Reading a Two-Helix Binder One Substitution at a Time

The target is V-type ATP synthase subunit F from unclassified Elusimicrobiota, and the sequence used here may be only one domain of it: MMEILRFYCIGDEDTARGFRLAGVEGREVKTAEEAAQALEEAAARENCGVVIMTRAAAGLARAKVNEIRLQRARPLIVEI
The starting binder is: SSRKEILEFLLDILEYQMEEQKEYLEEEIEKQERGEIPEEYREESDEYIERLKEKIEILEQMKEFIEEELEELS

The two are predicted to dock like this:
């Protein structure tokens, strides 16, 4: 049975907390290594359909974002 | 409420992304039909088309889930 696909959020503390109030798992990241690792972990989850990233977090993990967009259908990455 | 506002924002994200992926899909299909994809790249183009279709399916599934959540709040 396939799991229902979910959103994951990667960004600053306020953004991650805001999304958690709506039931979206959120992660705060502050460094390039944290952002790339958070994205890699979200992308490895079978139930991850869309990752929402603040533009700052996506910028910190630009290489990983580009890699996923070019090579995988899932997750889709949306910058806010 | 802030939960409803966040869910509406998520729905807007999904709708915008779905329209964008559909545009990319149509463009790639048209390039193939017009013979604009070099033969050596045809397999990559086919794979890209399949990825776009899968992305659209993902977005449709998640959109349905969000719409159900919003209906339960009304």
């Amino acid at each position: 049975m396939m799991e229902i696909l979910r959103f994951y959020c990667i960004g600053d503390e306020d953004t991650a907390r805001g999304f958690r109030l709506a039931g979206v798992e959120g992660r705060e990241v502050k460094t390039a290594e944290e952002a790339a690792q958070a994205l890699e972990e979200a992308a490895a989850r079978e139930n991850c359909g869309v990752v929402i990233m603040t533009r700052a977090a996506a910028g910190l993990a630009r290489a990983k974002v580009n890699e996923i967009r070019l090579q995988r259908a899932r997750p889709l990455i949306v910058e806010i | 409420s802030s939960r409803k506002e966040i869910l509406e924002f998520l729905l807007d994200i999904l709708e915008y992304q779905m329209e964008e992926q559909k545009e990319y899909l149509e463009e790639e299909i048209e390039k193939q039909e017009r013979g604009e994809i070099p033969e050596e790249y045809r397999e990559e183009s086919d794979e890209y088309i399949e990825r776009l279709k899968e992305k659209i399916e993902i977005l449709e599934q998640m959109k349905e889930f969000i719409e159900e959540e919003l209906e339960e709040l009304s």
Every structure and every binding outcome below is computed, and none has been measured in the laboratory.

Step 1 makes the substitution Ile6→Val in helix 1 of the starting design, which serves as the first baseline; after that, the baseline is always the best design so far. Predicted binding is improved, so Val6 is carried forward. In the starting design, Ile6 lies against Phe19 and Ala22 on a helix of the target. Val6 keeps both of these neighbors and also meets the target's Leu21. Valine is slightly smaller than isoleucine but just as apolar, so a plausible reading is that it suits this greasy patch while fitting a little more closely.

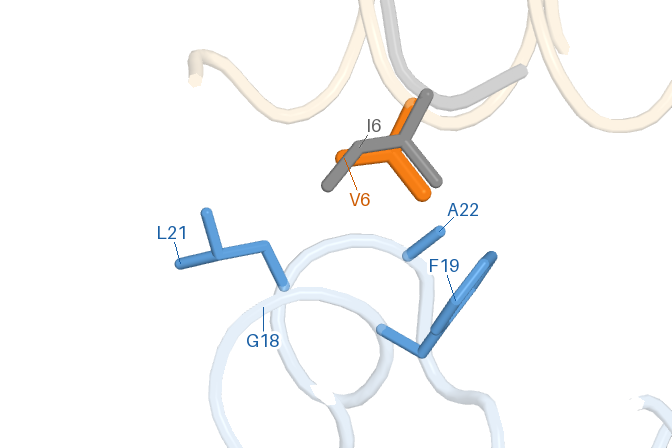
Close-up of Ile6→Val near target residues Phe19, Leu21 and Ala22, with the old side chain in gray, the new one in orange and the target in blue. Only one of the repeated predictions is pictured each time, with dashes for its possible hydrogen bonds; the discussion ignores those that don't recur across predictions.

Step 2 turns to the middle of helix 1 with the substitution Ile13→Tyr. The variant scores far below the baseline, which keeps Ile13. In the baseline, this isoleucine sits against Ile52 and Val78, two apolar residues on the target's strands. With tyrosine, the model finds no reliable placement of the binder on the target, so there are no new contacts to interpret. Tyrosine is much larger than isoleucine and carries a polar hydroxyl group, and one or both of these features may be poorly tolerated between the strands' apolar side chains.

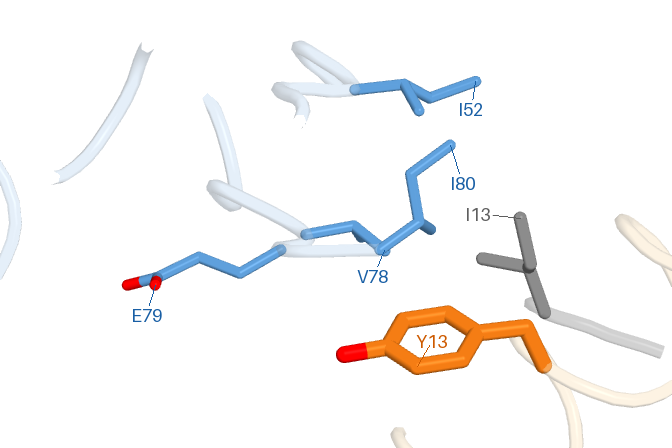
Close-up of Ile13→Tyr near target residues Ile52 and Val78.

Step 3 tests Phe9→Ile, also in helix 1. Predicted affinity is essentially unchanged, and the baseline retains Phe9. The phenylalanine rests on the target's Phe19, and the isoleucine that replaces it does the same. Elsewhere, the binder's Arg3 loses its contact with the target's Ala22. The likely lesson is that Phe19 accepts either an aromatic or an aliphatic partner here, since both are large and apolar. A ring facing a ring is not, by itself, an advantage in this model.

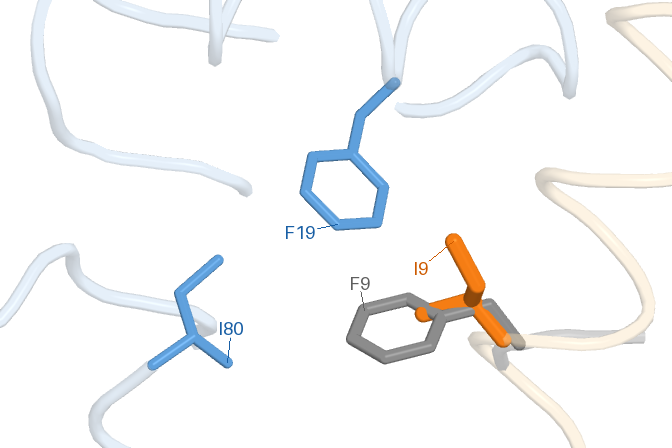
Close-up of Phe9→Ile near target residues Phe19 and Ile80.

Step 4 introduces a charge into helix 1 through the substitution Leu10→Arg. The modelled interface deteriorates severely, and Leu10 stays in the baseline. There, the leucine fits against two aromatic residues of the target, Phe7 on a strand and Phe19 on a helix. The arginine variant has no dependable predicted pose, so its contacts cannot be compared one by one. Arginine is long and positively charged, and placing that charge among apolar side chains probably costs more than any new contact could repay.

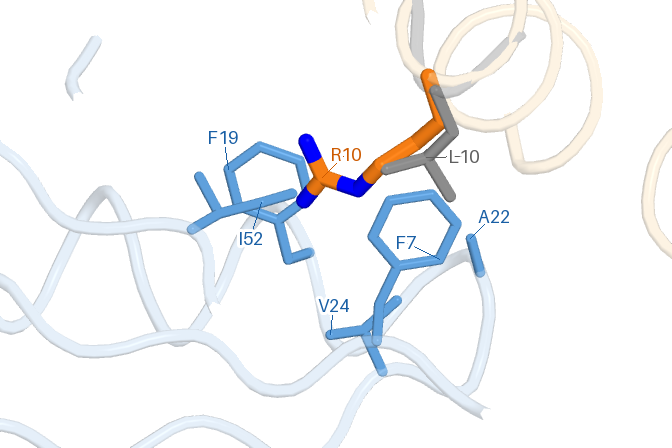
Close-up of Leu10→Arg near target residues Phe7 and Phe19, with the variant laid onto the earlier design's pose.

Step 5 returns to position 13 of the binder, this time with Ile13→Asn. Predicted binding is again greatly reduced, and the isoleucine is kept. Asparagine takes the place of a side chain that touches the target's Ile52 and Val78, and the model can no longer dock the binder with any certainty. Unlike tyrosine, asparagine is not bulky; it is smaller than tyrosine and strongly polar. The inference is that a polar amide is a poor match for these two apolar neighbors.

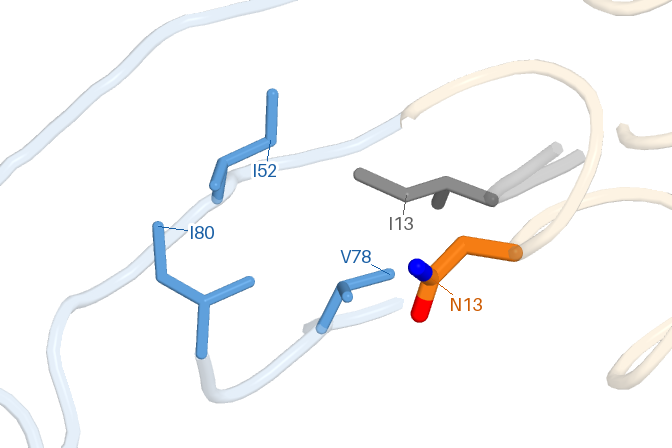
Close-up of Ile13→Asn near target residues Ile52 and Val78.

Step 6 moves to helix 2 with the substitution Glu54→Pro. This is predicted to destabilize the complex strongly, and the baseline continues with Glu54. The glutamate touches only Ala73, in a loop of the target, so losing that one contact seems a small matter beside the size of the drop. Once proline is in place, no credible arrangement of the complex emerges. Proline disfavors the interior of a helix, so the damage more likely comes from disturbing helix 2 than from the missing glutamate side chain.

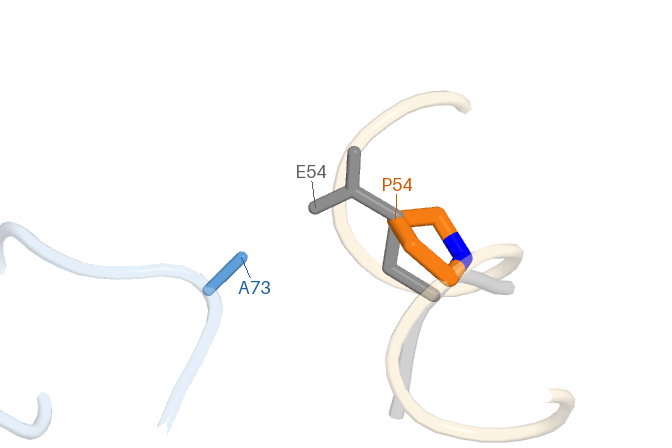
Close-up of Glu54→Pro near target residue Ala73.

Step 7 makes a much gentler change at position 10, Leu10→Val. Even so, the variant scores far below the baseline, and Leu10 remains. Valine is apolar like leucine but one carbon smaller. In the baseline, leucine reaches both Phe7 and Phe19 of the target; with valine, the predicted pose is too uncertain to show what remains of those contacts. The result suggests that being apolar is not enough here and that the side chain must also be large enough to fill the space beside the two phenylalanines.

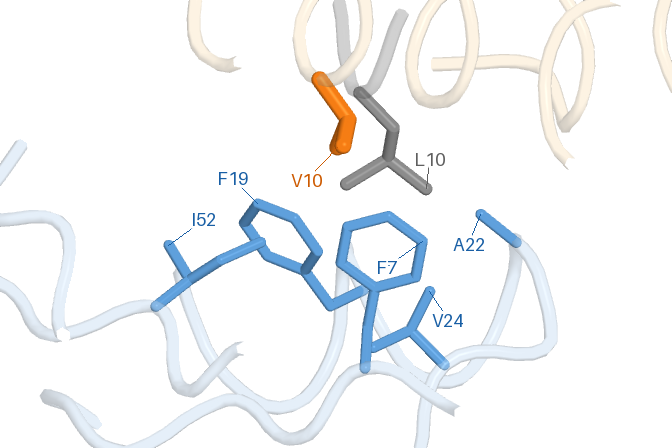
Close-up of Leu10→Val near target residues Phe7 and Phe19.

Step 8 trims a long side chain in helix 2 with the substitution Arg51→Ala. Predicted affinity is far lower, and the arginine is retained. Arg51 lies along Arg72 and Ala73 in a loop of the target. Alanine keeps only a marginal touch on Ala73 and loses Arg72, while the binder's Arg3, on the other helix, loses Ala22. These losses point in the same direction as the outcome, but they look modest for so large a drop, and the contacts do not fully explain it.

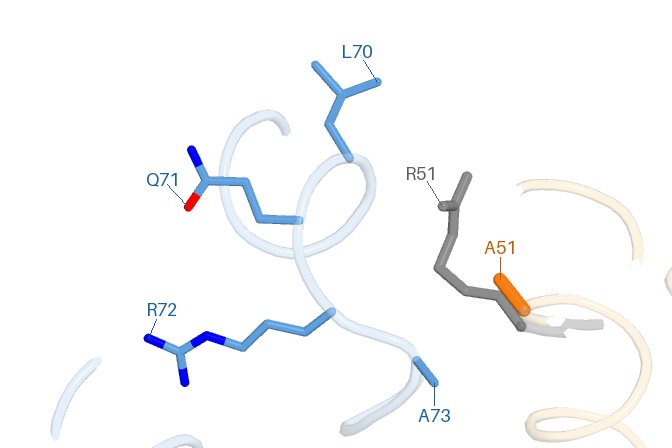
Close-up of Arg51→Ala near target residues Arg72 and Ala73.

Step 9 makes the substitution Arg3→Gly near the start of helix 1. Predicted binding is reduced, though less drastically than in the previous step, and Arg3 stays. The arginine rests against Leu21 and Ala22 on the target's helix. Glycine has no side chain to replace it and makes no lasting contact with the target. Two other contacts disappear as well, between the binder's Leu7 and the target's Ala22 and between the binder's Arg51 and the target's Ala73. The simplest inference is that the binder misses the surface that arginine's long side chain covers.

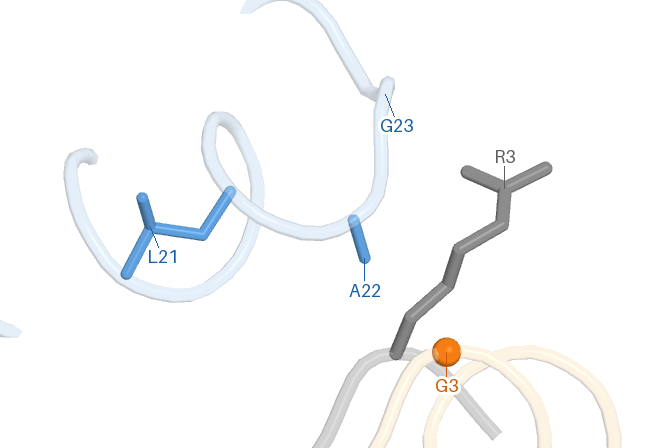
Close-up of Arg3→Gly near target residues Leu21 and Ala22.

Step 10 places an acidic residue in helix 2 with Met62→Glu. The modelled interface is much worse, and the baseline keeps Met62. That methionine is a hub, touching the target's Leu5, Arg6, Phe7, Gly49 and Val50. Glutamate still meets Leu5, Phe7 and Val50 but loses Arg6 and Gly49. The binder's Arg3 gains a hydrogen bond to the backbone of Ala22, yet Arg3, Leu7 and Arg51 each lose a packing contact. A negative charge held against mostly apolar residues is the probable problem, and the new hydrogen bond does not make up for it.

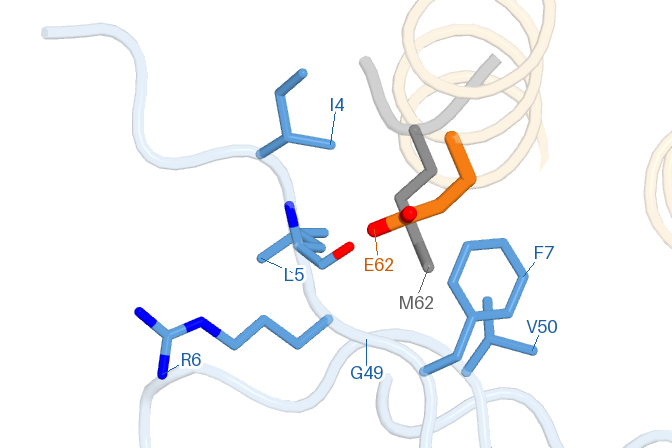
Close-up of Met62→Glu near target residues Leu5, Arg6, Phe7, Gly49 and Val50.

Step 11 also concerns helix 2, with the substitution Phe65→Gln. The variant scores above the baseline and replaces it, so Gln65 joins Val6 in the design carried forward. Phenylalanine at this position touches a single target residue, Ile4, in a loop. Glutamine keeps that contact, and its side chain adds a hydrogen bond to the backbone of the neighboring Leu5. A polar side chain can apparently serve well here because it satisfies a polar backbone group without giving up the apolar neighbor.

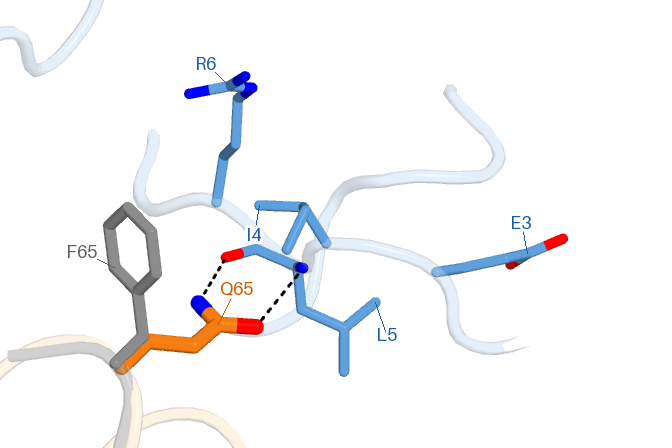
Close-up of Phe65→Gln near target residues Ile4 and Leu5.

Step 12 revisits position 51 of the binder with Arg51→Tyr. Predicted binding is about the same as the new baseline's, and Arg51 is kept. Tyrosine preserves the contacts with the target's Arg72 and Ala73, and its side chain forms a hydrogen bond to the backbone of Arg69, at the end of a target helix. The extra bond brings no visible gain. One possible reading is that tyrosine simply trades one set of favorable interactions for another of similar worth.

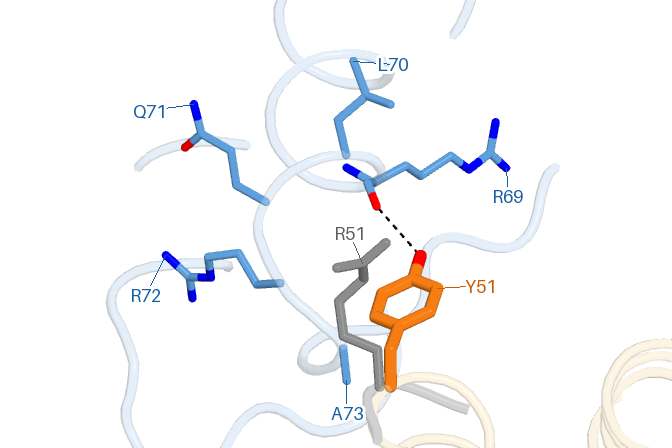
Close-up of Arg51→Tyr near target residues Arg69, Arg72 and Ala73.

Step 13 cuts the side chain at position 10 further, with Leu10→Ala. This is predicted to destabilize the complex severely, and leucine holds its place. Alanine is apolar but far too short to replace leucine against Phe7 and Phe19 of the target, and once again the model offers no pose worth trusting. Arginine, valine and alanine have now all failed at this position in the predictions. Together they fit the idea that the two phenylalanines need a partner that is both apolar and of leucine's size.

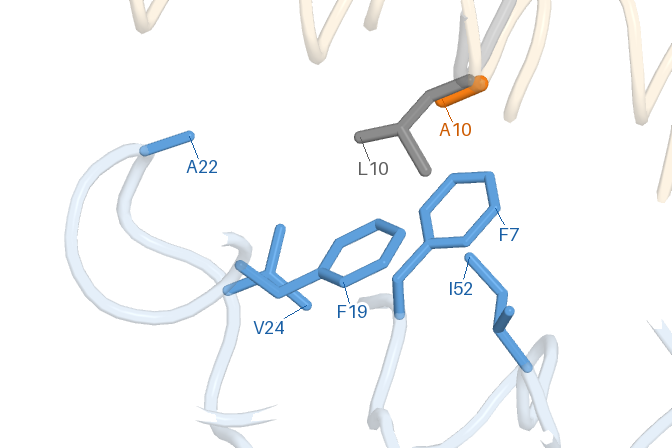
Close-up of Leu10→Ala near target residues Phe7 and Phe19.

Step 14 tries a small polar residue in helix 2, Arg51→Ser. Predicted affinity is roughly unchanged, and the baseline stays as it is. Serine leaves Arg72 of the target and only grazes Ala73, much as alanine did in step 8, yet alanine came with a large predicted loss. The contacts do not explain this difference. The two were also tested in different backgrounds, since the baseline now contains Gln65, so a direct comparison of serine with alanine calls for caution.

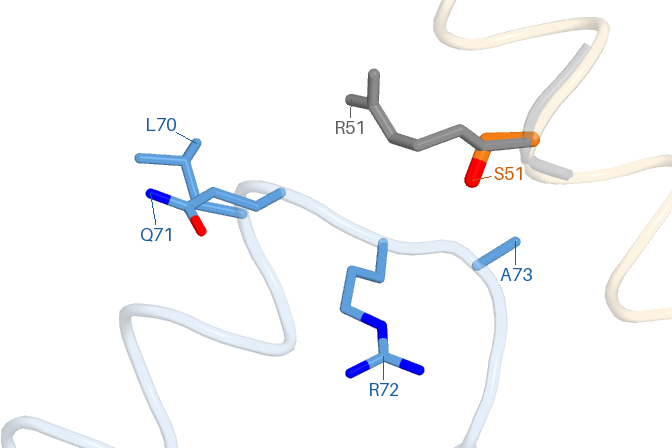
Close-up of Arg51→Ser near target residues Arg72 and Ala73.

Step 15 puts a proline into helix 1 with the substitution Leu7→Pro. Predicted binding is reduced, and Leu7 is retained. The leucine sits against Ala22 on the target's helix, whereas the proline makes no stable contact with the target. Nearby, the binder's Ile13 gains a contact with Ile52, while Arg3 loses Leu21 and Leu10 loses Phe19. Proline fits poorly within a helix, so a disturbance of helix 1 may account for these scattered changes as well as for the lower prediction.

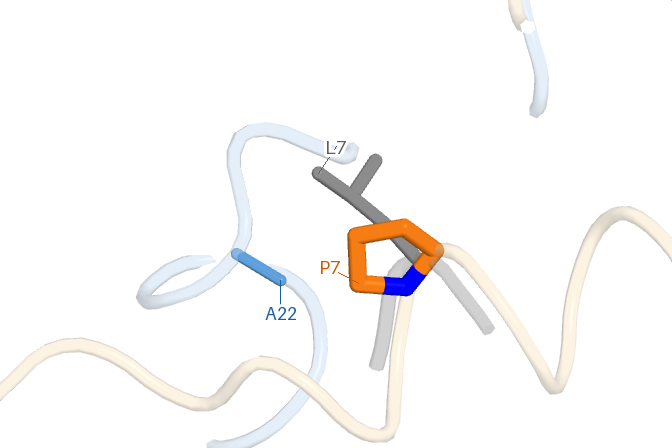
Close-up of Leu7→Pro near target residue Ala22.

Step 16 replaces an apolar residue of helix 2 with an acidic one, Leu59→Asp. The variant scores far below the baseline, which keeps Leu59. Leucine lies against Leu76 on a strand of the target, and aspartate scarcely reaches it. Helix 1 also shifts its contacts: Arg3 gains a hydrogen bond to the backbone of Ala22, Phe9 exchanges Phe19 for Ile80, and Leu10 gains Ile52, while Arg3 loses Leu21 and Leu7 loses Ala22. The likely cause is a short, charged side chain where an apolar one is needed.

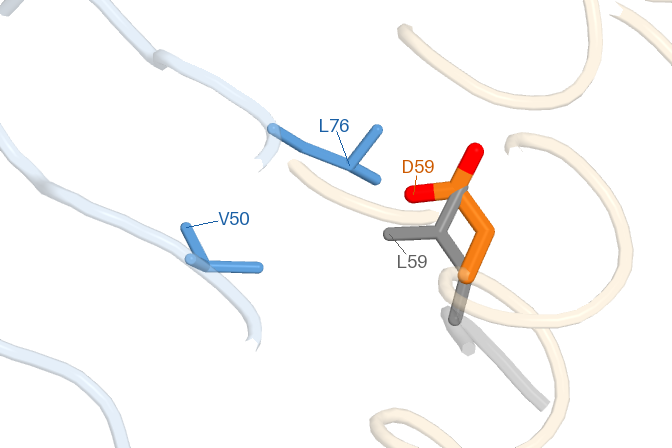
Close-up of Leu59→Asp near target residues Val50 and Leu76.

The best design overall is therefore the starting binder with Ile6→Val + Phe65→Gln, and its predicted binding is far better than that of the starting design. Its sequence is: SSRKEVLEFLLDILEYQMEEQKEYLEEEIEKQERGEIPEEYREESDEYIERLKEKIEILEQMKEQIEEELEELS

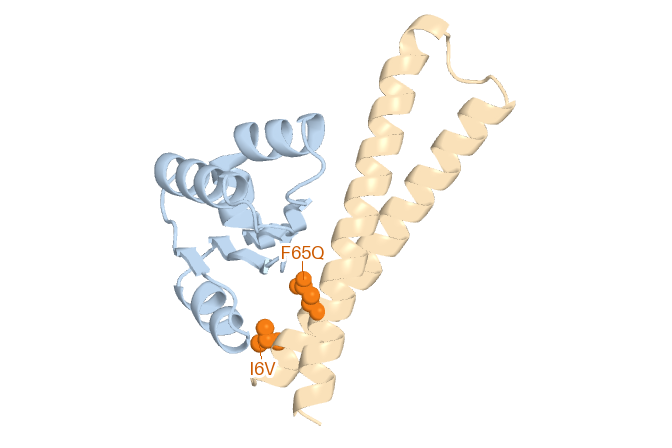
The whole final complex, with the target in pale blue, the binder in pale orange and the side chains that differ from the starting design shown as orange spheres.

What this target wants, as far as the predictions go, is a pair of intact helices presenting a mostly apolar face. The center of helix 1 is the most demanding region. Position 10 favors leucine against Phe7 and Phe19, and neither a charge nor a smaller apolar side chain is tolerated. Position 13 favors isoleucine against Ile52 and Val78; tyrosine and asparagine both fail, while other apolar residues remain untested. Around Phe19 there is more freedom, with valine preferred to isoleucine at position 6 and phenylalanine and isoleucine about equal at position 9.

On helix 2, the predictions favor an uncharged, apolar side chain at positions 59 and 62, facing Leu76 and the patch around Leu5, Phe7 and Val50. Acidic residues are best avoided at both. Position 65, beside Ile4 and Leu5, is different: there a glutamine that can hydrogen-bond to the target's backbone is preferred to phenylalanine. Position 51 accepts arginine, tyrosine or serine, and the poor result with alanine remains unexplained. At position 3, a long side chain such as arginine is favored over glycine.

Proline is predicted to be harmful at both helical positions where it was tried, 7 and 54, and is best kept out of the helices. Other residues, such as the binder's Leu14, Ile58 and Ile66, also touch the target but were never varied, so their importance is still an open question. The broader lesson is to match each side chain to its own neighbors: apolar and well sized where the target is greasy, and polar where a backbone group is within reach.